# Side-chain swaps in a nanobody against a FixH family protein

The target is a FixH family protein from Bacillaceae, possibly a single domain of it: MRGLLTTILAFILLVGCSQEDGGNEVSLEMIDVTIDVEDEQQVGELFDLQTWVAQGDDKVEDAHEVLFELWKNGDRDNGEFHEAVHEKDGLYSAPVKVSEDGIYLLQAHVTARDMHVMPTQEIIVGAVSEEEREAFYEDRE

The starting nanobody, numbered sequentially along its chain: QVQLVESGGGLVQAGGSLRLSCAASGFPVAKFWIYWYRQAPGKEREWVAAIIDRISRTEYADSVKGRFTISRDNAKNTVYLQMNSLKPEDTAVYYCYVDLDGDYWGQGTQVTVSA

Predicted starting complex, target first:
């Protein structure tokens, strides 16, 4: 009688521990990759390229790769690649310095959870005329 | 004009191999990420592999790692997917894809793996 009750309690605890198994099983949600970089930056000053990676409420701290591609508008062939490191809570970052004024595009290439997701954001670096800004946005309708 | 044309699909028994080709025109394959995706009947399109030659980088979905190899021939402006140790679950239409000034997809090539 006493040994049977102990066995039942152990099984109850094991069942309780296994109830969280479904939370990390194949999710039907796409990973959500959100670039987090201020959209105006200074030439010659160090700043961080950053992105948050999540899947629903899950903070993805174990992405296989987070690679930033940064290029000046119209010159993607000469773009730079920056490998990010995980900081905390699904935030990935890489430091950069940009030496020329211009409108830049930043794409985060994220491989995680058997997915590859690639959001893009523009960044204004240094002195950029209102005319150049307007021309950029008209081309991207 | 940007175009992607896949070829090399077919019927193969489990454990067999196929080599897919993605012939590109209108842009140099070496300078950009080129992707393979696949879509099985009734399922969403899923990522398989990616390559960018300019920085010597390849990436693979876990389900194909070790079995599939992505490569390119810059002289022919073509990307390849070598598929070894094929399984019935690899049955799908395979697409190549590039993100340039928009999304560009090929027409797809059918791969069927019989038990």
């Amino acid at each position: 009688m006493r040994g049977l009750l102990t066995t039942i309690l152990a099984f109850i605890l094991l069942v309780g521990c296994s109830q969280e198994d479904g939370g990390n099983e194949v999710s039907l949600e796409m990973i959500d990759v959100t670039i987090d970089v201020e959209d105006e930056q200074q030439v010659g000053e160090l700043f961080d390229l950053q992105t948050w990676v999540a899947q629903g409420d899950d903070k993805v701290e174990d992405a296989h790769e987070v690679l930033f591609e940064l290029w000046k508008n119209g010159d993607r062939d000469n773009g730079e690649f920056h490998e990010a490191v995980h900081e905390k809570d699904g935030l990935y970052s890489a430091p950069v310095k940009v030496s020329e004024d211009g409108i830049y595009l930043l794409q985060a290439h994220v491989t995680a959870r058997d997915m590859h997701v690639m959001p893009t954001q523009e960044i204004i670096v240094g002195a950029v005329s209102e005319e150049e800004r307007e021309a950029f946005y008209e081309d991207r309708e | 004009q940007v175009q992607l044309v896949e070829s090399g699909g077919g019927l193969v028994q489990a454990g067999g191999s196929l080599r897919l080709s993605c012939a590109a025109s209108g842009f140099p394959v070496a300078k950009f990420w080129i992707y393979w995706y696949r879509q099985a009947p009734g399922k969403e399109r899923e990522w398989v592999a990616a390559i960018i030659d300019r920085i010597s980088r390849t990436e693979y979905a876990d389900s194909v790692k070790g079995r599939f190899t992505i490569s390119r021939d810059n002289a022919k402006n073509t990307v390849y997917l070598q598929m070894n140790s094929l399984k019935p679950e690899d049955t799908a239409v395979y697409y190549c894809y590039v993100d340039l000034d928009g999304d560009y997809w090929g027409q797809g090539t059918q791969v069927t793996v019989s038990a």

Every structure and outcome here is a computed prediction, and none is a measurement.

1. The first mutant changes the binder's CDR1 with Trp33 to Arg and Tyr35 to Lys. Trp33 rests on the target's Leu67 and hydrogen-bonds to its His109, while Tyr35 lies against the target's His116 and Met118. The mutant's predicted grip is looser than that of the starting design, which remains the incumbent. No reliable pose emerges, but a patch of leucine, methionine and histidine is plausibly a poor home for positive charges.

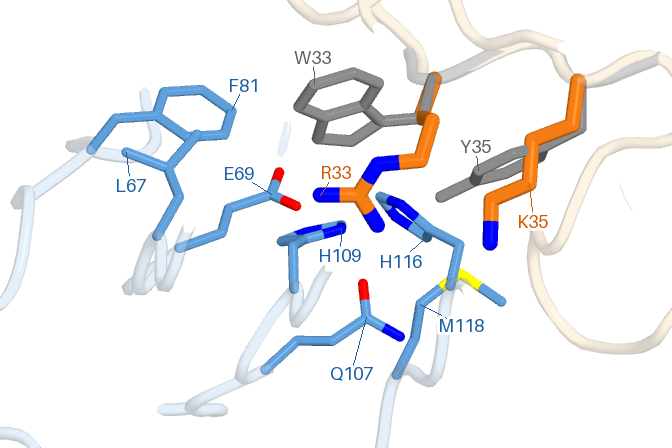
Trp33 to Arg and Tyr35 to Lys near the target's Leu67, His109, His116 and Met118, with old side chains gray, new ones orange and target residues blue. Only one of the repeated predictions is pictured each time, with dashes for its possible hydrogen bonds; some don't hold up in repeat predictions, and the text doesn't count them.

2. Next come Phe32 to Ile in CDR1 and Tyr97 to Ser in CDR3. Phe32 leans on the target's Arg76, and Tyr97 only grazes its Met118. Next to the incumbent, this mutant is predicted to bind worse, and its placement is uncertain. Aromatic rings pair well with arginine, so losing the ring at 32 may matter, though the swap at 97 could be just as responsible.

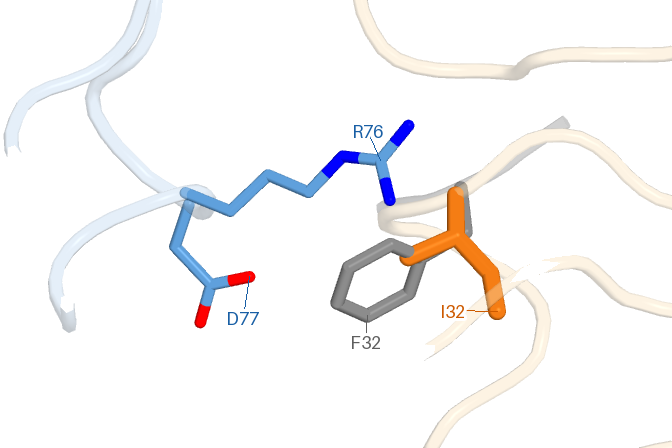
Phe32 to Ile beside the target's Arg76 and Asp77.

3. This mutant combines Lys31 to Arg in CDR1 with Arg54 to Trp in CDR2. Lys31 touches the target's Asp77, and Arg54 lies on the target's Phe81 while hydrogen-bonding to its backbone at Gly79. With these swaps in place, the binder is predicted to underperform the incumbent. There is no trustworthy pose to inspect. The swap at 31 keeps its charge, so the likelier culprit is tryptophan, which lacks arginine's flexible reach toward the backbone.

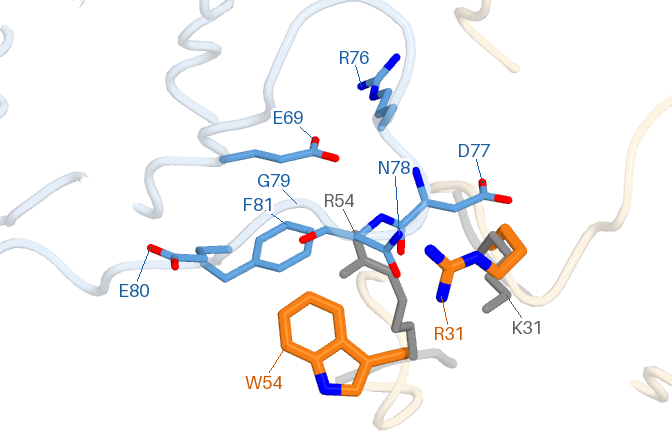
Arg54 to Trp and Lys31 to Arg near the target's Asp77, Gly79 and Phe81.

4. In CDR1, the swaps are Pro28 to Thr and Phe32 to Tyr. Pro28 has no lasting contact with the target, and Phe32 sits against the target's Arg76. The mutant is predicted to perform better than the incumbent and takes its place. Tyr32 keeps the ring on Arg76 and adds a hydrogen bond to the target's Asp77, a natural partner for a hydroxyl. That bond probably helps, although Thr28, still out of contact, could contribute through the loop's shape.

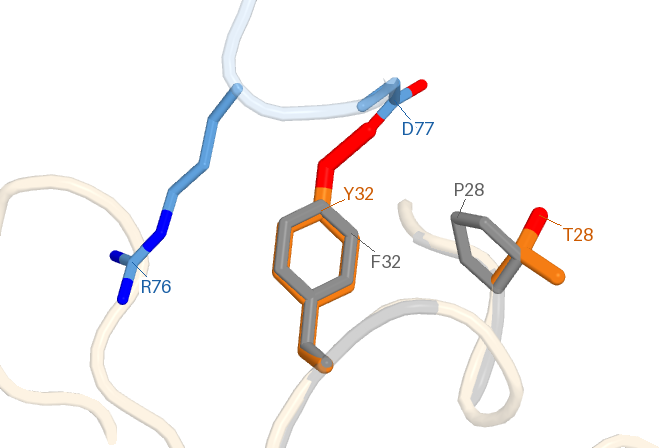
Phe32 to Tyr and Pro28 to Thr with the target's Arg76 and Asp77.

5. Now the binder takes Trp33 to Asn and, in CDR2, Ile52 to Leu. Trp33 presses on and hydrogen-bonds to the target's His109, and Ile52 touches the target's Phe81. The predicted grip is far looser than before, with no dependable pose. Asparagine can form hydrogen bonds but cannot cover the surface that a ring does, which may explain the loss. Leucine's different branching could also hurt.

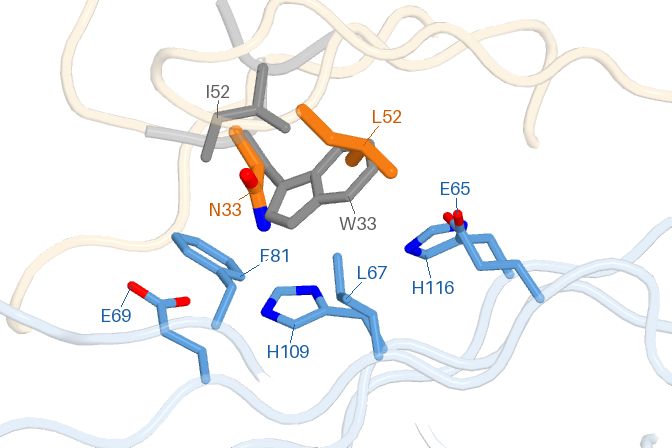
Trp33 to Asn and Ile52 to Leu near the target's Leu67, Phe81 and His109.

6. The same positions change again, with Trp33 to Phe and Ile52 to Gln. The outgoing residues contact the target's His109 and Phe81, respectively. Next to the incumbent, the mutant is predicted to bind better, so both swaps carry forward. Phe33 gives up the hydrogen bond but nestles among the target's Leu67, Phe81 and His109, while Gln52 stays on Phe81. The fit of the ring seems to matter more than that bond, though glutamine may share the credit.

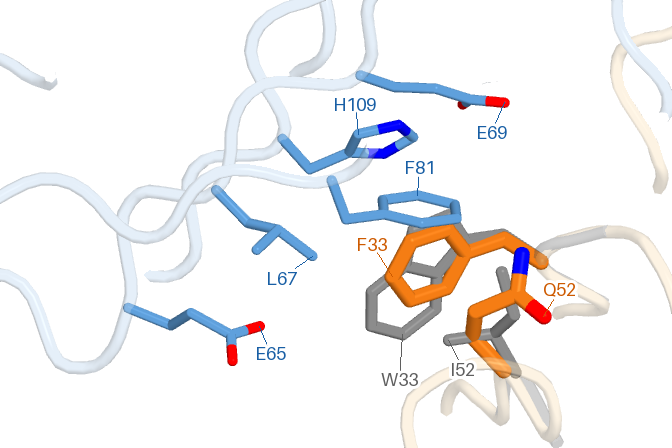
Trp33 to Phe and Ile52 to Gln among the target's Leu67, Phe81 and His109.

7. This mutant pairs Tyr32 to Asp with Ile55 to Tyr in CDR2. Tyr32 engages the target's Arg76 and Asp77, and Ile55 sits on its Leu67 and Phe81. With both in place, the binder is predicted to fall far short of the incumbent, and no convincing pose appears. Aspartate removes the ring and would put a negative charge near Asp77, while tyrosine may be too bulky at 55.

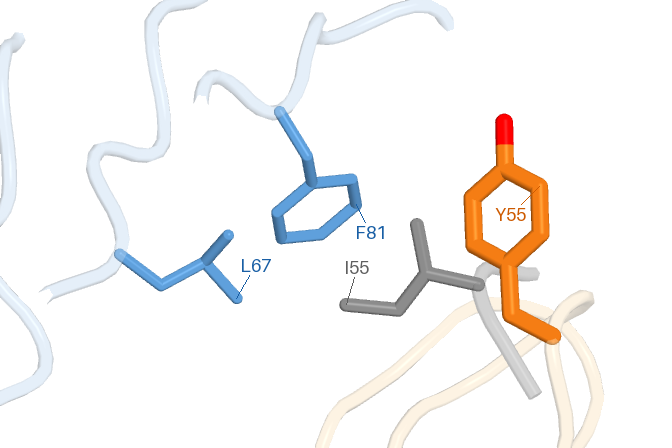
Ile55 to Tyr beside the target's Leu67 and Phe81.

8. Here the swaps are Tyr35 to Leu and Ile55 to Met. Tyr35 hydrogen-bonds to the target's His109 and His116 and lies against His116 and Met118, while Ile55 covers the target's Leu67 and Phe81. The mutant is predicted to perform on par with the incumbent, which stays. Both new residues keep the packing, but Leu35 cannot make the hydrogen bonds. Elsewhere, the binder's Asp101 loses a salt bridge to the target's Arg140, while the binder's Phe33, Glu59 and Leu100 gain contacts. The gains and losses may simply cancel.

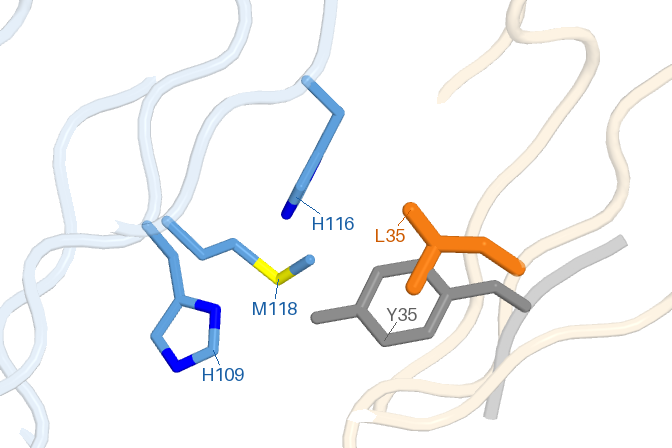
Tyr35 to Leu with the target's His109, His116 and Met118.

9. CDR1 next receives Phe33 to Leu and Tyr35 to Ser. Between them, the old rings contact the target's Leu67, Phe81, His109, His116 and Met118. The mutant's predicted grip is much looser than the incumbent's, and its position on the target is unresolved. Shrinking both side chains at once probably leaves too much of this patch uncovered.

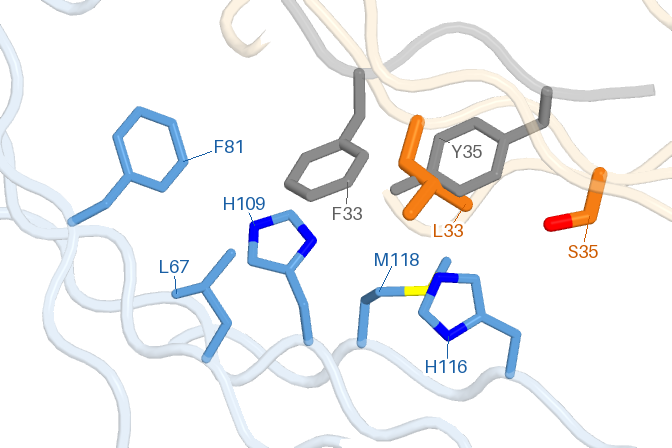
Phe33 to Leu and Tyr35 to Ser facing the target's Leu67, Phe81, His109, His116 and Met118.

10. This mutant has Ala30 to Ser in CDR1 and Arg57 to Leu in CDR2. Ala30 makes no steady contact, whereas Arg57 forms salt bridges with the target's Glu65 and Glu83. Next to the incumbent, it is predicted to bind better and becomes the new incumbent. Leu57 rests on Glu65, Ser30 stays clear of the target, and the binder's Glu59 gains packing and a hydrogen bond with the target's Thr111. Salt bridges must compete with water, so these may have been worth less than they looked.

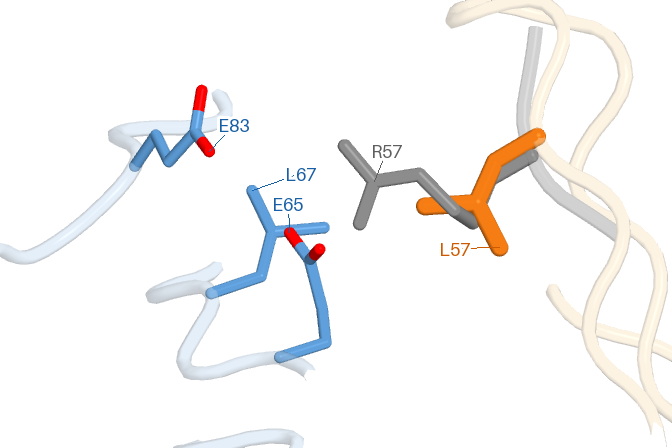
Arg57 to Leu near the target's Glu65, Leu67 and Glu83.

11. The next swaps are Val29 to Phe and Ile34 to Met, at CDR1 positions that do not steadily touch the target. With them in place, the binder is predicted to outperform the incumbent, and both are kept. Neither new residue makes a steady contact either. However, the binder's Thr28 now hydrogen-bonds to the target's Asp77, and the binder's Asp99 forms a salt bridge with the target's Arg76. The binder's Glu59 trades its hydrogen bond from the target's Thr111 to His64 and stops packing on Glu65. The effect is presumably indirect, perhaps from repacking that adjusts the loops.

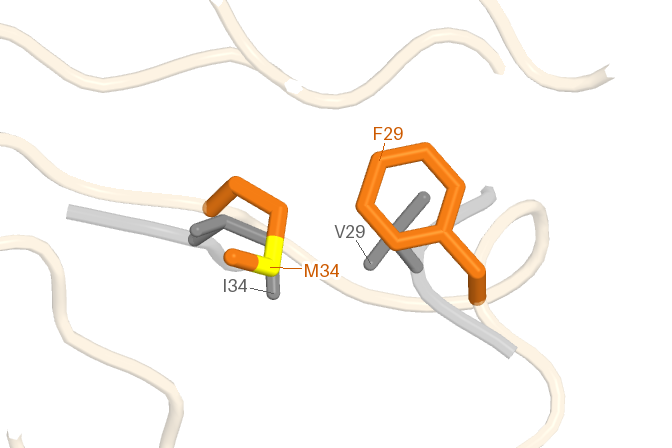
Val29 to Phe and Ile34 to Met, with no target residue close enough to draw.

12. Tyr35 to Leu returns, this time with Arg54 to Phe. Tyr35 contacts the target's His109, His116 and Met118, and Arg54 holds its Gly79 backbone and Phe81. The mutant is predicted to perform worse than the incumbent. The pose shifts: Leu35 keeps only His116, Phe54 merely brushes Phe81, and the binder's Glu59 lets go of the target's His64. Leu35 was tolerated in mutant 8, so suspicion falls on Phe54, which cannot supply arginine's hydrogen bond.

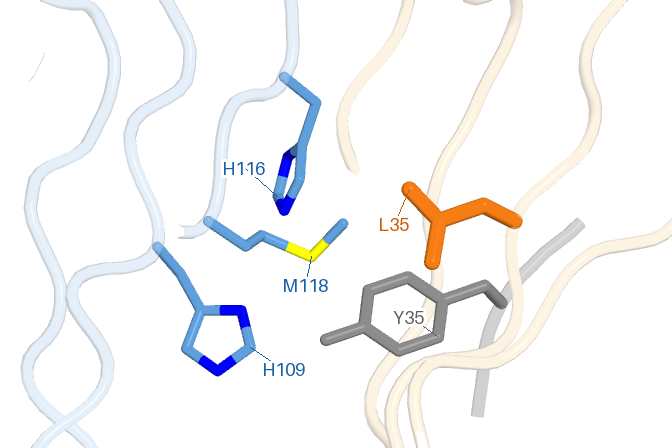
Tyr35 to Leu against the target's His109, His116 and Met118.

13. This mutant carries Gln52 to Leu and, in CDR3, Asp99 to Ala. Gln52 lies on the target's Phe81. Asp99 holds the target's Arg76 through a salt bridge and a backbone hydrogen bond, and also hydrogen-bonds to its Gln107. The predicted grip is far looser than before, and no credible pose is found. Losing the carboxylate is a likely cause, but Leu52 also featured in mutant 5's steep drop.

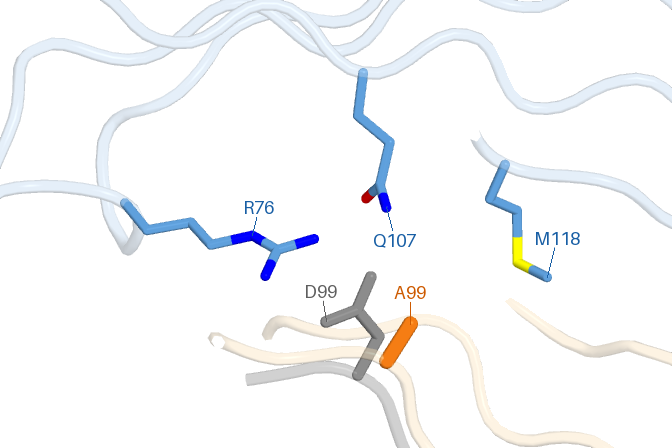
Asp99 to Ala near the target's Arg76, Gln107 and Met118.

14. Now come Tyr35 to Asn and Asp99 to Glu. Tyr35 spans the target's His109, His116 and Met118, and Asp99 ties down its Arg76 and Gln107. Next to the incumbent, the mutant is predicted to bind worse. Glu99 preserves the salt bridge and the bond to Gln107, and a backbone hydrogen bond to Arg76 now comes from the binder's Leu100 instead. Asn35 hardly reaches His116, which makes this short, polar residue the likelier problem.

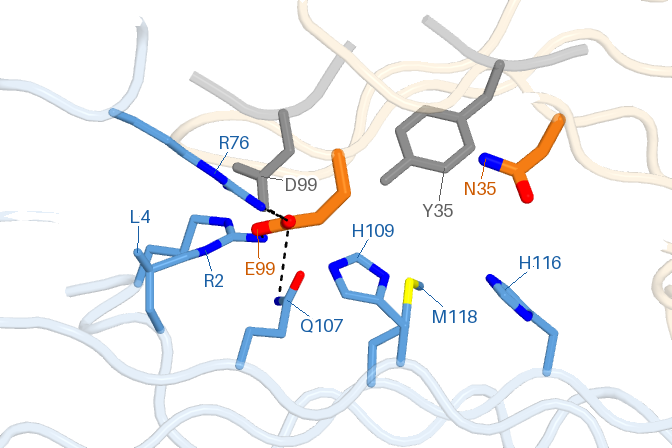
Asp99 to Glu and Tyr35 to Asn with the target's Arg76, Gln107, His109, His116 and Met118.

15. Tyr35 to Val is joined by Asp101 to Glu in CDR3. Tyr35 again starts on the target's His109, His116 and Met118, while Asp101 forms a salt bridge with its Arg76. With these swaps, the binder is predicted to match the incumbent, so neither is kept. Val35 has no steady contact, but the longer Glu101 reaches the target's Trp71 and pairs with its Arg140. The binder's Tyr37 also hydrogen-bonds to the target's His116 backbone, and the binder's Ala61 meets the target's Asp114. Tyr35 thus appears replaceable, perhaps because other contacts compensate.

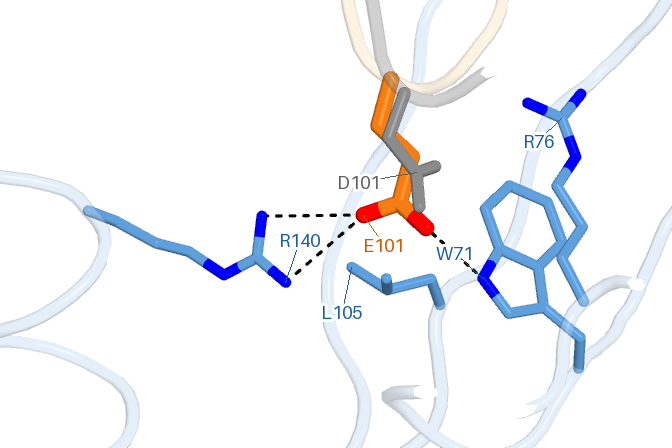
Asp101 to Glu among the target's Trp71, Arg76 and Arg140.

16. In CDR2, the swaps are Gln52 to Glu and Ile55 to Val. Both old residues touch the target's Phe81, and Ile55 also touches its Leu67. The mutant is predicted to perform worse than the incumbent. It docks differently, with Glu52 bonding to the target's Arg76 and Gln107 and Val55 out of steady contact. A new charge and a shorter hydrophobic side chain may together make the Phe81 patch less attractive.

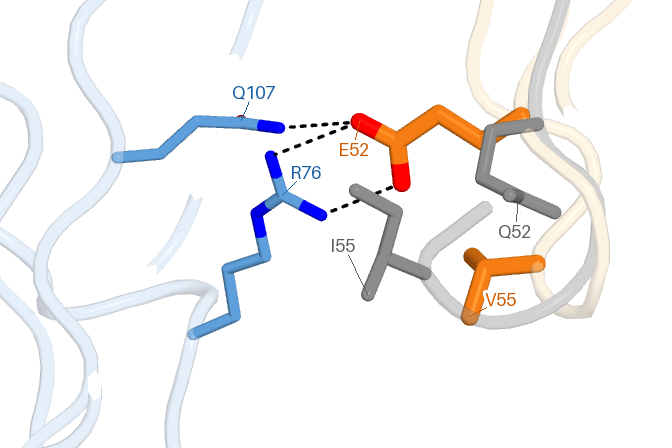
Gln52 to Glu and Ile55 to Val with the target's Arg76 and Gln107.

17. This mutant combines Tyr35 to Asn with Leu57 to Val. Tyr35 meets the target's His109, His116 and Met118, and Leu57 rests on its Glu65. The predicted grip is far looser than the incumbent's. Asn35 again only skims His116, and Val57 touches the target's Leu67 instead of Glu65. The binder's Glu59 now packs on Glu65, a like charge, and its Leu100 gains a backbone bond to the target's Arg76. Asn35 is a repeat suspect, though the contacts do not fully explain the size of the drop.

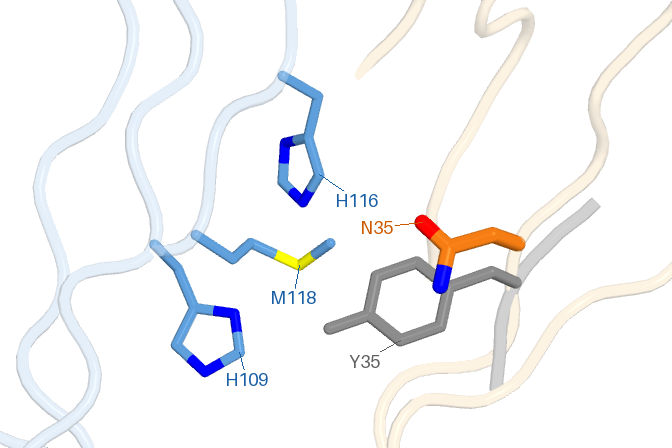
Tyr35 to Asn facing the target's His109, His116 and Met118.

18. Thr28 to Pro and Phe33 to Trp restore starting residues in CDR1. Thr28 hydrogen-bonds to the target's Asp77, and Phe33 sits among its Leu67, Phe81 and His109. Next to the incumbent, the mutant is predicted to bind far worse. Pro28 touches Asp77 without the bond, while Trp33 keeps the packing and regains its bond to His109. But the pose shifts, separating the binder's Leu57 from the target's Glu65 and breaking the salt bridge from the binder's Asp99 to the target's Arg76. The larger ring may push the binder out of register, or proline may reshape the loop.

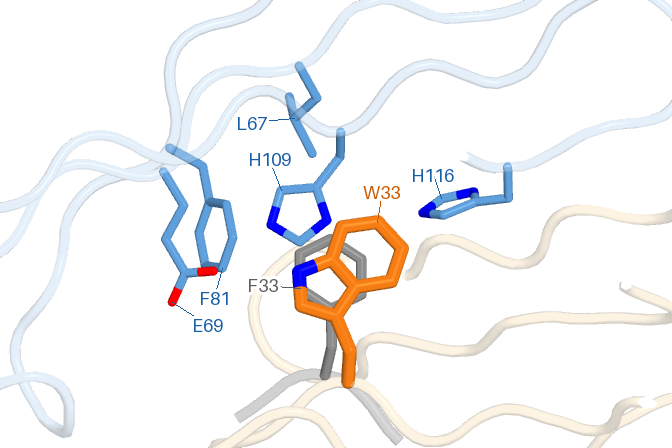
Phe33 to Trp among the target's Leu67, Phe81 and His109.

The best design is mutant 11, which accumulates the swaps of mutants 4, 6, 10 and 11. It is predicted to bind far better than the start, with moderate confidence in the modelled interface.

Its sequence is: QVQLVESGGGLVQAGGSLRLSCAASGFTFSKYFMYWYRQAPGKEREWVAAIQDRISLTEYADSVKGRFTISRDNAKNTVYLQMNSLKPEDTAVYYCYVDLDGDYWGQGTQVTVSA

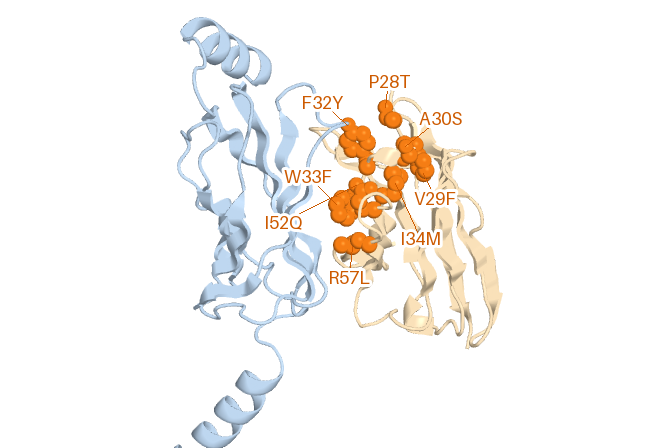
The final complex, with the target pale blue, the binder pale orange and side chains that differ from the start as orange spheres.

So what does this target want? Since the swaps came in pairs, the preferences at single positions are inferences. On the target's Leu67, Phe81 and His109 patch, the predictions favor a compact aromatic ring, Phe, at binder position 33, supported by neutral Gln52 and a hydrophobic Ile or Met at 55. Arg54 borders the patch and bonds to the target's backbone. Binder position 35, facing the target's His116 and Met118, suits Tyr, with Leu or Val sometimes tolerated.

Around the target's Arg76 and Asp77, the predictions favor hydroxyls from the binder's Thr28 and Tyr32, the ring at 32, and acidic side chains at 99 and 101. They also favor Leu57 beside the target's Glu65, with Phe29 and Met34 apparently helping indirectly. The binder's framework residues Trp47 and Asp62 contact the target's stretch from Thr111 to His116, but were never varied.

The predictions argue against positive charges or small polar residues at binder positions 33 and 35, aromatic rings at 54 or 55, Leu or Glu at 52, and removing the ring at 32 or the acid at 99. They also suggest that an individual hydrogen bond or salt bridge can be worth giving up for a better overall fit.